# Single-residue edits to a nanobody against FilI

The nanobody was modelled on a surface of the methanogenesis regulatory histidine kinase FilI, from *Methanothrix harundinacea*, where a short strand meets loops and helices. This surface presented aromatic and aliphatic side chains alongside charged ones.

Target sequence: RDRLLSASAAASYSLLVNYDIDQIIIDVLQLLGEAVEADRAYIFENQTVDGEVLMSQRYEWTKGEVEPQINNPVLQSLPYHPDSSTFYEIISRGRPYVGLVKDLPESERAYLAPQGIVSILIVPIFVEDRLWGFIGFDDCHRERFWSNGEISVLQVAAGSIGGAFIR

Starting nanobody: DVQLVESGGGLVQPGGSLRLSCAASGFTFSRYHMGWFRQAPGKEREFIGAISESGGETYYADSEKGRFTISRDNSKNTLYLQMNSLRPEDTAVYYCAASKFWGDHNEYDYWGQGTLVTVSS

Structure prediction before any mutation:
């Protein structure tokens, strides 16, 4: 039937695009992570469950022998803790969240420090003016300073990633 | 009352050197990362560099590599900027600033009033 054939073709195209998008995102994470000399680059997606926004890690690239966190269950359905941290407030306004783990609230150090993160940079990802999630970068070795120039380039890249997720 | 007071500005010839100071009061200096900024006439404020709360880490903007040195003395609550090989393009008002965060210069909590540096023959 013509309607069935059209639906089947759209589904097949979506599977091909979704498959390609996953590999494209991984390749982009590697490219960006290497360019800024990070130890990890990753993407978290937001979900709303019973009125609460939670974050879950979806993609990861790691440099060399750095321990991957993609299978760490602590990083699935993780709350932002908006009563004790400004993290959600800052990134929901479109601003990067940046700093040394030792300077961050305990609610964040609790899951960041066990990963060996010393310095972290988070850039929000918006899809149709909604905070879809974020892309993040870790330095696990140094009290790394993230320059405004690096952040600006990564903000443009996050916009491109958000555009890809629309499709 | 939090105060950051810059000093040491003035007129200097090209190729000369100046050392700026930033005296801090009204907050726990040793718990803050410190930065230096400048603003030339008609231009936006420009980040020069930063130093961590302990002085153990420093960062310099690419445009200022090798000529400027940031240091601090937590016992005197003072931040310093040593500027060498000065050029007319370095003419600007220089500001110090304090932040609880390392890496995001837009999040500086306290700012000084500035000190004028003029590089001219």
């Amino acid at each position: 039937r013509d309607r069935l054939l059209s639906a089947s073709a759209a589904a097949s195209y979506s599977l091909l695009v979704n498959y390609d998008i996953d590999q494209i995102i991984i390749d982009v994470l590697q490219l960006l992570g290497e360019a800024v000399e990070a130890d990890r680059a990753y993407i978290f997606e937001n979900q709303t469950v019973d009125g609460e926004v939670l974050m879950s890690q979806r993609y990861e690239w790691t440099k060399g022998e750095v321990e991957p966190q993609i299978n760490n269950p602590v990083l699935q359905s993780l709350p932002y803790h908006p009563d004790s941290s400004t993290f959600y407030e800052i990134i929901s306004r479109g601003r990067p969240y940046v700093g040394l783990v030792k300077d961050l609230p305990e609610s964040e150090r609790a899951y960041l420090a066990p990963q060996g993160i010393v310095s972290i940079l988070i850039v929000p990802i918006f899809v149709e003016d909604r905070l879809w999630g974020f892309i993040g970068f870790d330095d696990c070795h140094r009290e790394r300073f993230w320059s405004n120039g690096e952040i600006s380039v990564l903000q443009v890249a996050a916009g491109s990633i958000g555009g890809a997720f629309i499709r | 009352d939090v105060q950051l007071v810059e000093s040491g500005g003035g007129l200097v010839q090209p190729g000369g050197s100046l050392r700026l100071s930033c005296a801090a009061s009204g907050f726990t200096f040793s718990r803050y990362h410190m930065g230096w900024f400048r603003q030339a006439p008609g231009k936006e404020r420009e980040f020069i560099g930063a130093i961590s709360e302990s002085g153990g880490e420093t960062y310099y903007a690419d445009s200022e590599k090798g000529r400027f040195t940031i240091s601090r003395d937590n016992s005197k609550n003072t931040l310093y900027l040593q500027m060498n090989s000065l050029r007319p393009e370095d003419t600007a008002v220089y500001y110090c600033a304090a932040s609880k965060f390392w890496g995001d210069h837009n999040e500086y909590d306290y700012w000084g009033q500035g000190t004028l540096v003029t590089v001219s023959s």

All structures and all gains, losses and ties described here were computed, not measured. Numbering is sequential along each chain and follows no antibody scheme.

At the start, binder Phe47, Ala50, Tyr59 and Trp102 surrounded target Phe145, and binder Phe101 rested on target Leu104. Binder His33, Glu53 and Glu107 paired with target Asp103, Lys102 and Arg95, respectively. Each variant was made from, and compared with, the best design so far, called the reference.

## p.His33Met

With p.His33Met in CDR1, predicted binding was weaker. Histidine had hydrogen-bonded to target Asp103, whereas the variant could not be placed reliably. Methionine has no side-chain donor to offer a carboxylate, which may explain the loss.

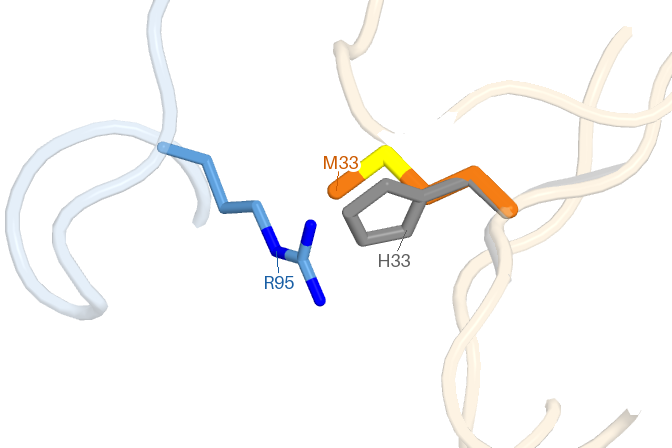
The p.His33Met site near target Arg95, with the old binder overlaid on the new pose, the old side chain gray, the new one orange and the target blue. Dashes in these pictures mark polar contacts in a single prediction; the discussion ignores those that don't recur across predictions.

## p.Glu53Gln

The predicted effect of p.Glu53Gln in CDR2 was negative. Glutamate had formed a salt bridge with target Lys102, and no dependable pose emerged with glutamine. The two are similar in size, so the missing charge was the likely cause.

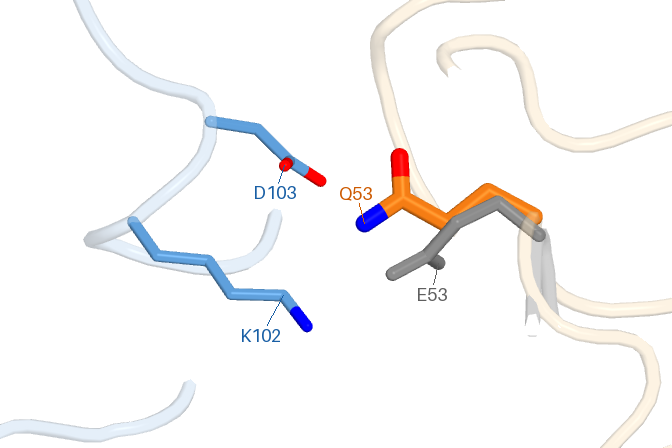
The p.Glu53Gln edit with target Lys102 and Asp103.

## p.Glu53Asp

The edit p.Glu53Asp strengthened predicted binding and gave a new reference. The shorter acid kept the salt bridge to target Lys102, despite lying near the like charge of target Asp103. Elsewhere, binder Asp104 gained a hydrogen bond to target Asn148, while binder Glu107 lost its bridge to target Arg95. The benefit may therefore have involved a wider adjustment of the interface.

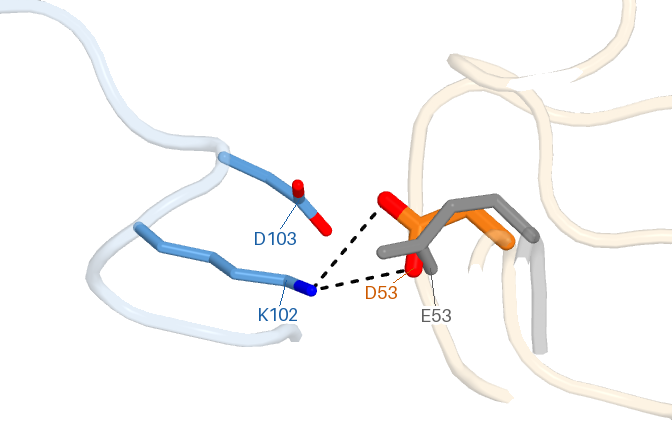
The p.Glu53Asp edit with target Lys102 and Asp103.

## p.Tyr59Arg

Predicted binding was much weaker after p.Tyr59Arg in CDR2. Tyrosine had lain against target Phe145 and Ser147, and the variant's placement was uncertain. A flexible, charged chain was probably a poor substitute for a ring beside phenylalanine.

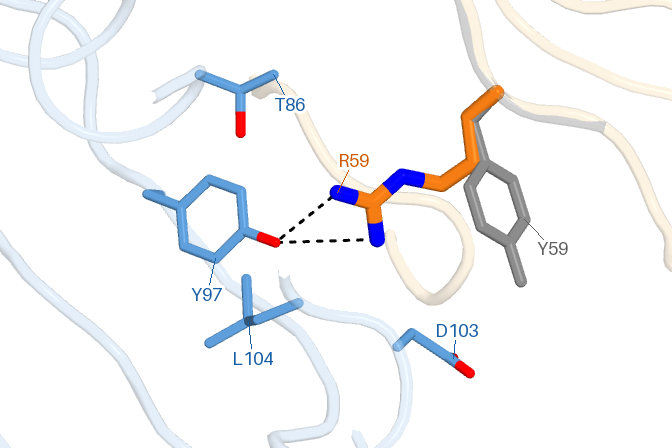
The p.Tyr59Arg site, with the old binder overlaid on the new pose, and target Thr86, Tyr97, Asp103 and Leu104.

## p.Asp104Leu

In CDR3, p.Asp104Leu had a large negative predicted effect. Aspartate had contacted target Phe145, Ser147 and Asn148, hydrogen-bonding to both the backbone and side chain of the asparagine. Leucine gave no reliable complex, plausibly because its nonpolar side chain could not satisfy those groups.

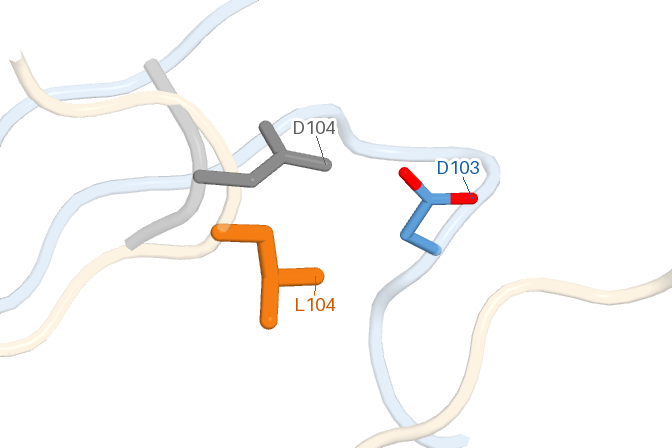
An overlay of the p.Asp104Leu site with target Asp103.

## p.Gly103Asn

The CDR3 edit p.Gly103Asn left predicted binding essentially unchanged and was not kept. Glycine had only grazed target Phe145 and Trp146. Asparagine reached target Val98 and hydrogen-bonded to its backbone, but binder Asp104 and His105 lost hydrogen bonds to target Asn148. These changes may have offset each other.

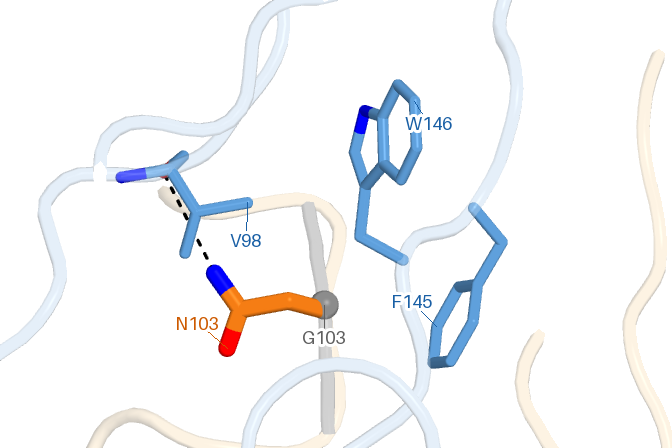
The p.Gly103Asn edit with target Val98, Phe145 and Trp146.

## p.Gly103Glu

With p.Gly103Glu, predicted binding became far weaker. Glycine's light contact with target Phe145 and Trp146 gave way to a complex too uncertain to interpret. A long, charged side chain may have been hard to accommodate among these hydrophobic residues.

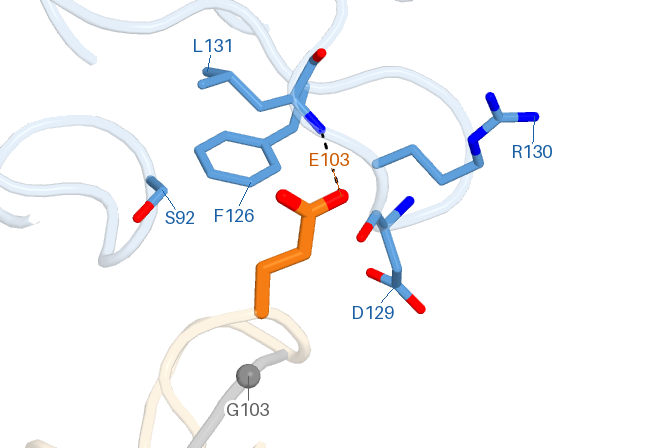
An overlay of the p.Gly103Glu site with target Ser92, Phe126, Asp129, Arg130 and Leu131.

## p.Asp53Tyr

The predicted effect of p.Asp53Tyr was strongly negative. The edit removed the acid that paired with target Lys102, and no convincing pose remained. As with glutamine, lost charge was a likely cause, perhaps compounded here by bulk.

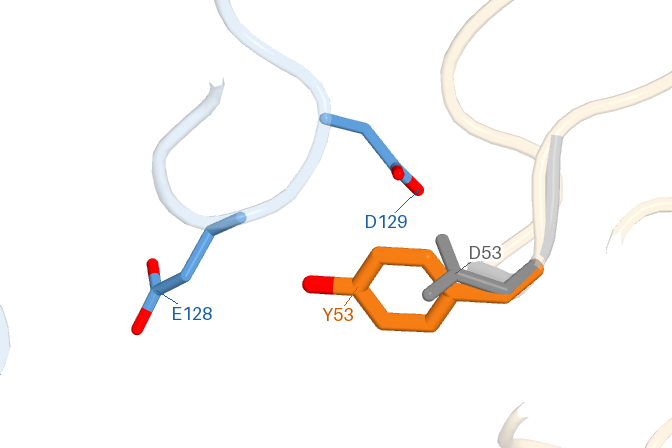
An overlay of the p.Asp53Tyr site with target Glu128 and Asp129.

## p.Gly103Thr

Predicted binding was stronger with p.Gly103Thr, which was carried forward. Where glycine had made little contact, threonine nestled against target Val98 and hydrogen-bonded to the backbone of target Trp146. Its compact pairing of methyl and hydroxyl groups appeared to suit this mixed site. The same bonds to target Asn148 were lost as with asparagine, so threonine's advantage may have come from its shape or its different backbone partner.

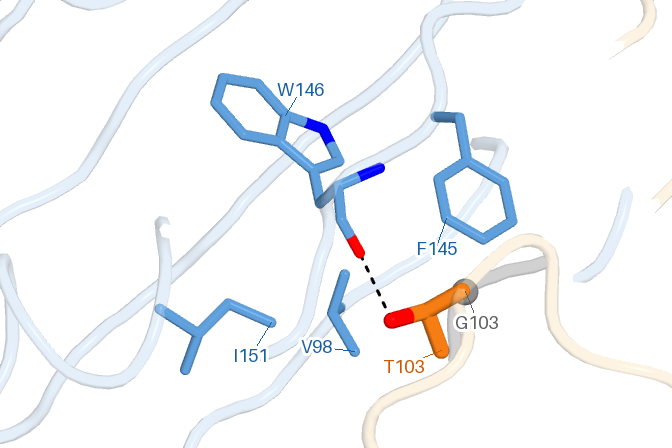
The p.Gly103Thr edit with target Val98, Phe145, Trp146 and Ile151.

## p.Glu57Thr

In CDR2, p.Glu57Thr had a neutral predicted effect, and the reference stood. Glutamate had scarcely reached target Arg142 and Glu143. Threonine hydrogen-bonded to target Glu143, and binder Asp53 no longer lay near that acid, but these apparently favorable changes brought no net gain.

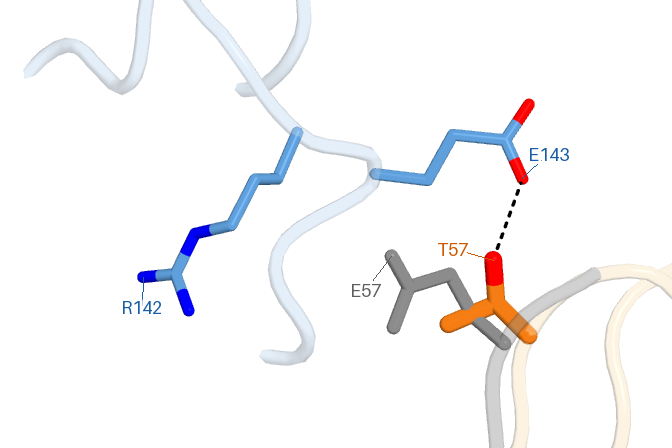
The p.Glu57Thr edit with target Arg142 and Glu143.

## p.Trp102Ala

The CDR3 edit p.Trp102Ala greatly weakened predicted binding. Tryptophan had covered target Leu100 and Phe145 and hydrogen-bonded to the backbone of target Glu143. The variant lacked a trustworthy pose, presumably because a methyl group could not fill the space left by the indole ring.

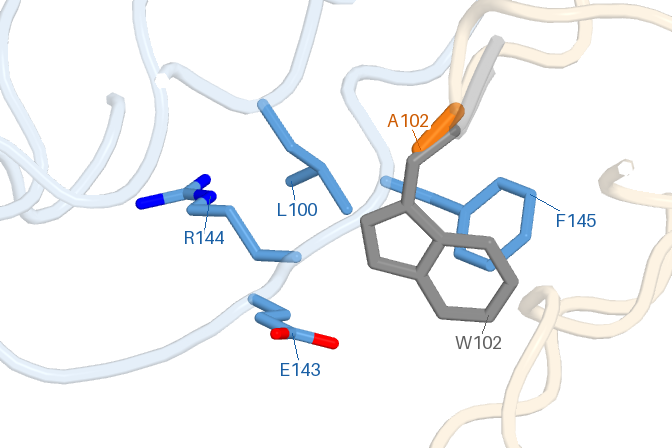
The p.Trp102Ala edit with target Leu100, Glu143, Arg144 and Phe145.

## p.Glu57Ser

A slightly positive predicted effect followed p.Glu57Ser, and this variant became the reference. Serine replaced glutamate's marginal contacts with a hydrogen bond to target Glu143, and binder Asp53 again ceased to lie near that acid. Threonine had done the same, so the contacts did not explain serine's small advantage.

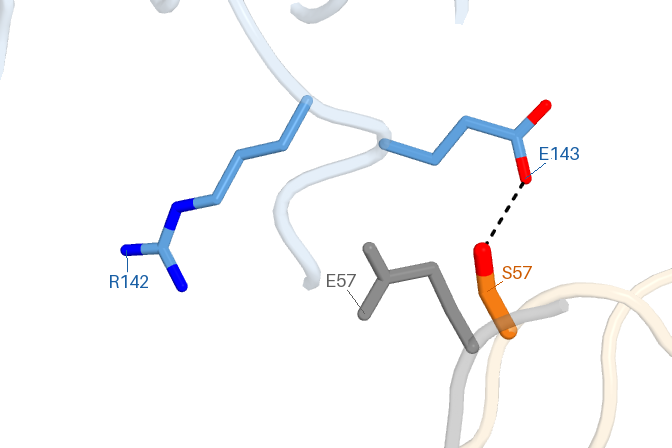
The p.Glu57Ser edit with target Arg142 and Glu143.

## p.Tyr59Met

After p.Tyr59Met, predicted binding was far weaker. Without the ring that had rested on target Phe145 and Ser147, the nanobody had no well-defined placement. Together with the arginine variant, this suggested that the site favored a flat aromatic group over a flexible chain, whether charged or hydrophobic.

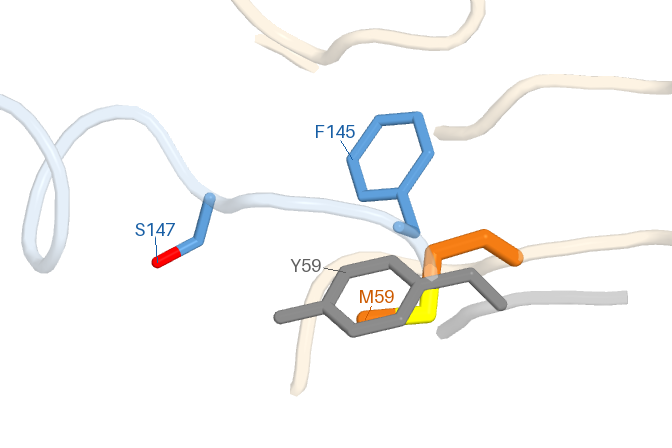
The p.Tyr59Met edit with target Phe145 and Ser147.

## p.Asn106Tyr

The predicted effect of p.Asn106Tyr in CDR3 was positive, and the edit was retained. Asparagine had merely brushed target Val98. Tyrosine packed against it and hydrogen-bonded to the target backbone at Pro96 and Val98. This fuller engagement apparently outweighed the loss of packing between binder His105 and target Asn148.

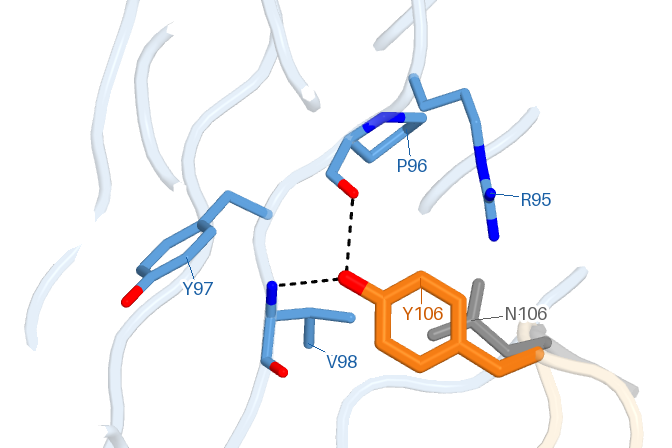
The p.Asn106Tyr edit with target Arg95, Pro96, Tyr97 and Val98.

## p.Trp102Met

The edit p.Trp102Met made predicted binding much weaker. Tryptophan had engaged target Leu100, Phe145 and the Glu143 backbone, whereas methionine yielded no reliable pose. Hydrophobicity alone seemed insufficient without the indole's broad face or its hydrogen-bond donor.

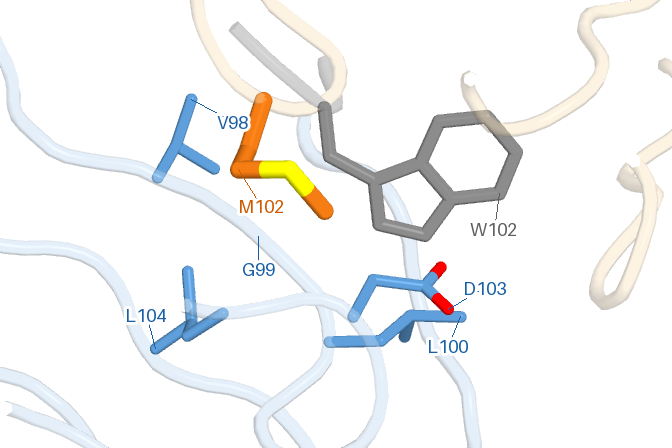
An overlay of the p.Trp102Met site with target Val98, Gly99, Leu100, Asp103 and Leu104.

## p.Thr103Tyr

For p.Thr103Tyr, the predicted effect was large and negative. Tyrosine still touched target Val98 but lacked threonine's bond to the target Trp146 backbone. Binder Ala50 lost contact with target Phe145, binder Ser57 lost its bond to target Glu143, and binder Asp53 lay near target Glu143 instead of Asp103. New contacts linked binder Asp62 to target Arg1 and binder Phe101 to target Asp103. The large ring probably forced a less favorable seating.

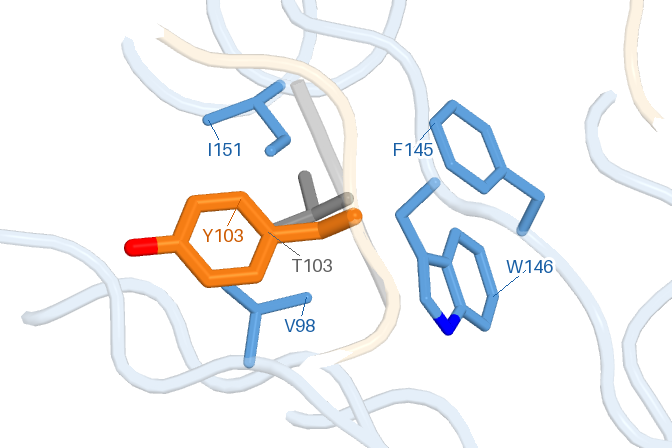
The p.Thr103Tyr edit with target Val98, Phe145, Trp146 and Ile151.

## p.His105Tyr

Predicted binding was slightly stronger with p.His105Tyr in CDR3, which entered the reference. Both rings lay against target Pro96 and Ile151, but tyrosine exchanged histidine's hydrogen bond to target Asn148 for packing against it. The larger surface may have narrowly repaid the lost bond.

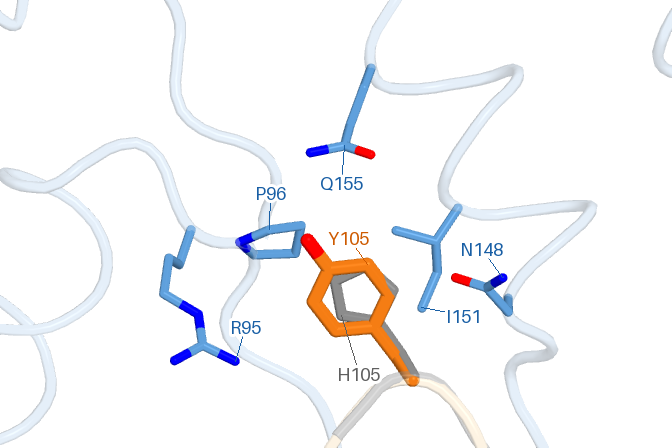
The p.His105Tyr edit with target Arg95, Pro96, Asn148, Ile151 and Gln155.

## p.Thr103Asp

The edit p.Thr103Asp weakened predicted binding and was not kept. Aspartate preserved contact with target Val98 but lost the bond to the target Trp146 backbone. Binder Tyr106 lost its bond to the target Val98 backbone while gaining packing against target Pro96, and binder Tyr59 and Trp102 lost packing against target Ser147 and Glu143, respectively. Target Glu143 gained a hydrogen bond from binder Ser52 but also the nearby like charge of binder Asp53. A carboxylate appeared unable to take over the role of threonine's hydroxyl.

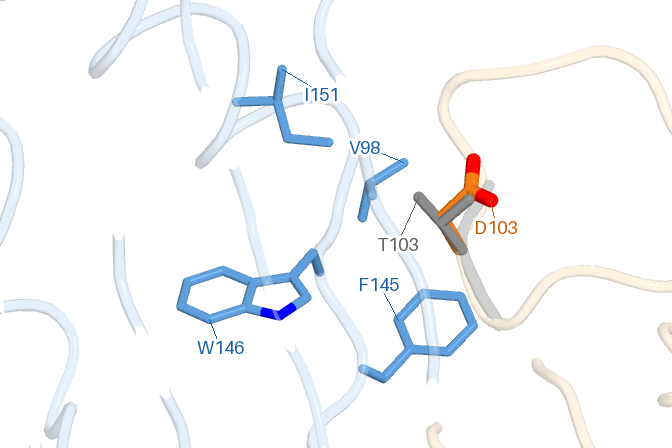
The p.Thr103Asp edit with target Val98, Phe145, Trp146 and Ile151.

## The combined edits

The best design carried p.Glu53Asp, p.Glu57Ser, p.Gly103Thr, p.His105Tyr and p.Asn106Tyr. Its predicted binding was far stronger than that of the starting nanobody, and its interface was modelled with confidence.

Final nanobody: DVQLVESGGGLVQPGGSLRLSCAASGFTFSRYHMGWFRQAPGKEREFIGAISDSGGSTYYADSEKGRFTISRDNSKNTLYLQMNSLRPEDTAVYYCAASKFWTDYYEYDYWGQGTLVTVSS

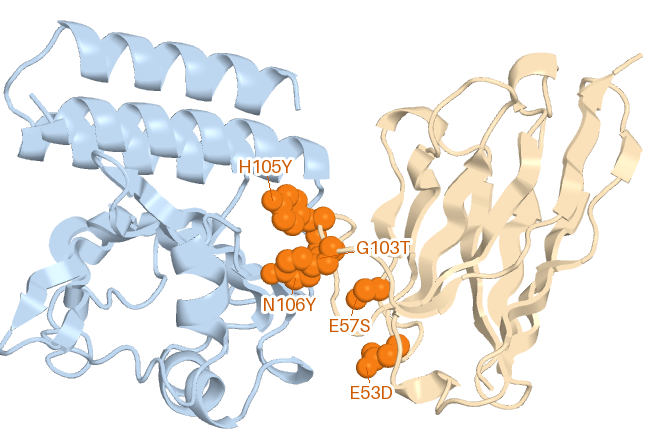
The final complex, with the target pale blue, the binder pale orange and side chains that differ from the start as orange spheres.

Overall, the predictions favored an aromatic core around target Phe145, formed by binder Tyr59 and Trp102 and supported by the untested Phe47 and Ala50. Around it, they favored binder His33 facing target Asp103, an acid at binder position 53 (preferably aspartate) facing target Lys102, and binder Asp104 facing target Asn148. Serine at binder position 57 was marginally preferred beside target Glu143. In CDR3, compact Thr103 and aromatic Tyr106 each combined packing against target Val98 with hydrogen bonding to the target backbone, and Tyr105 added a small gain.

The predictions disfavored replacing the core rings with small or flexible chains, neutralizing binder position 53, putting nonpolar side chains at binder positions 33 or 104, and placing an acid or a bulky ring at binder position 103.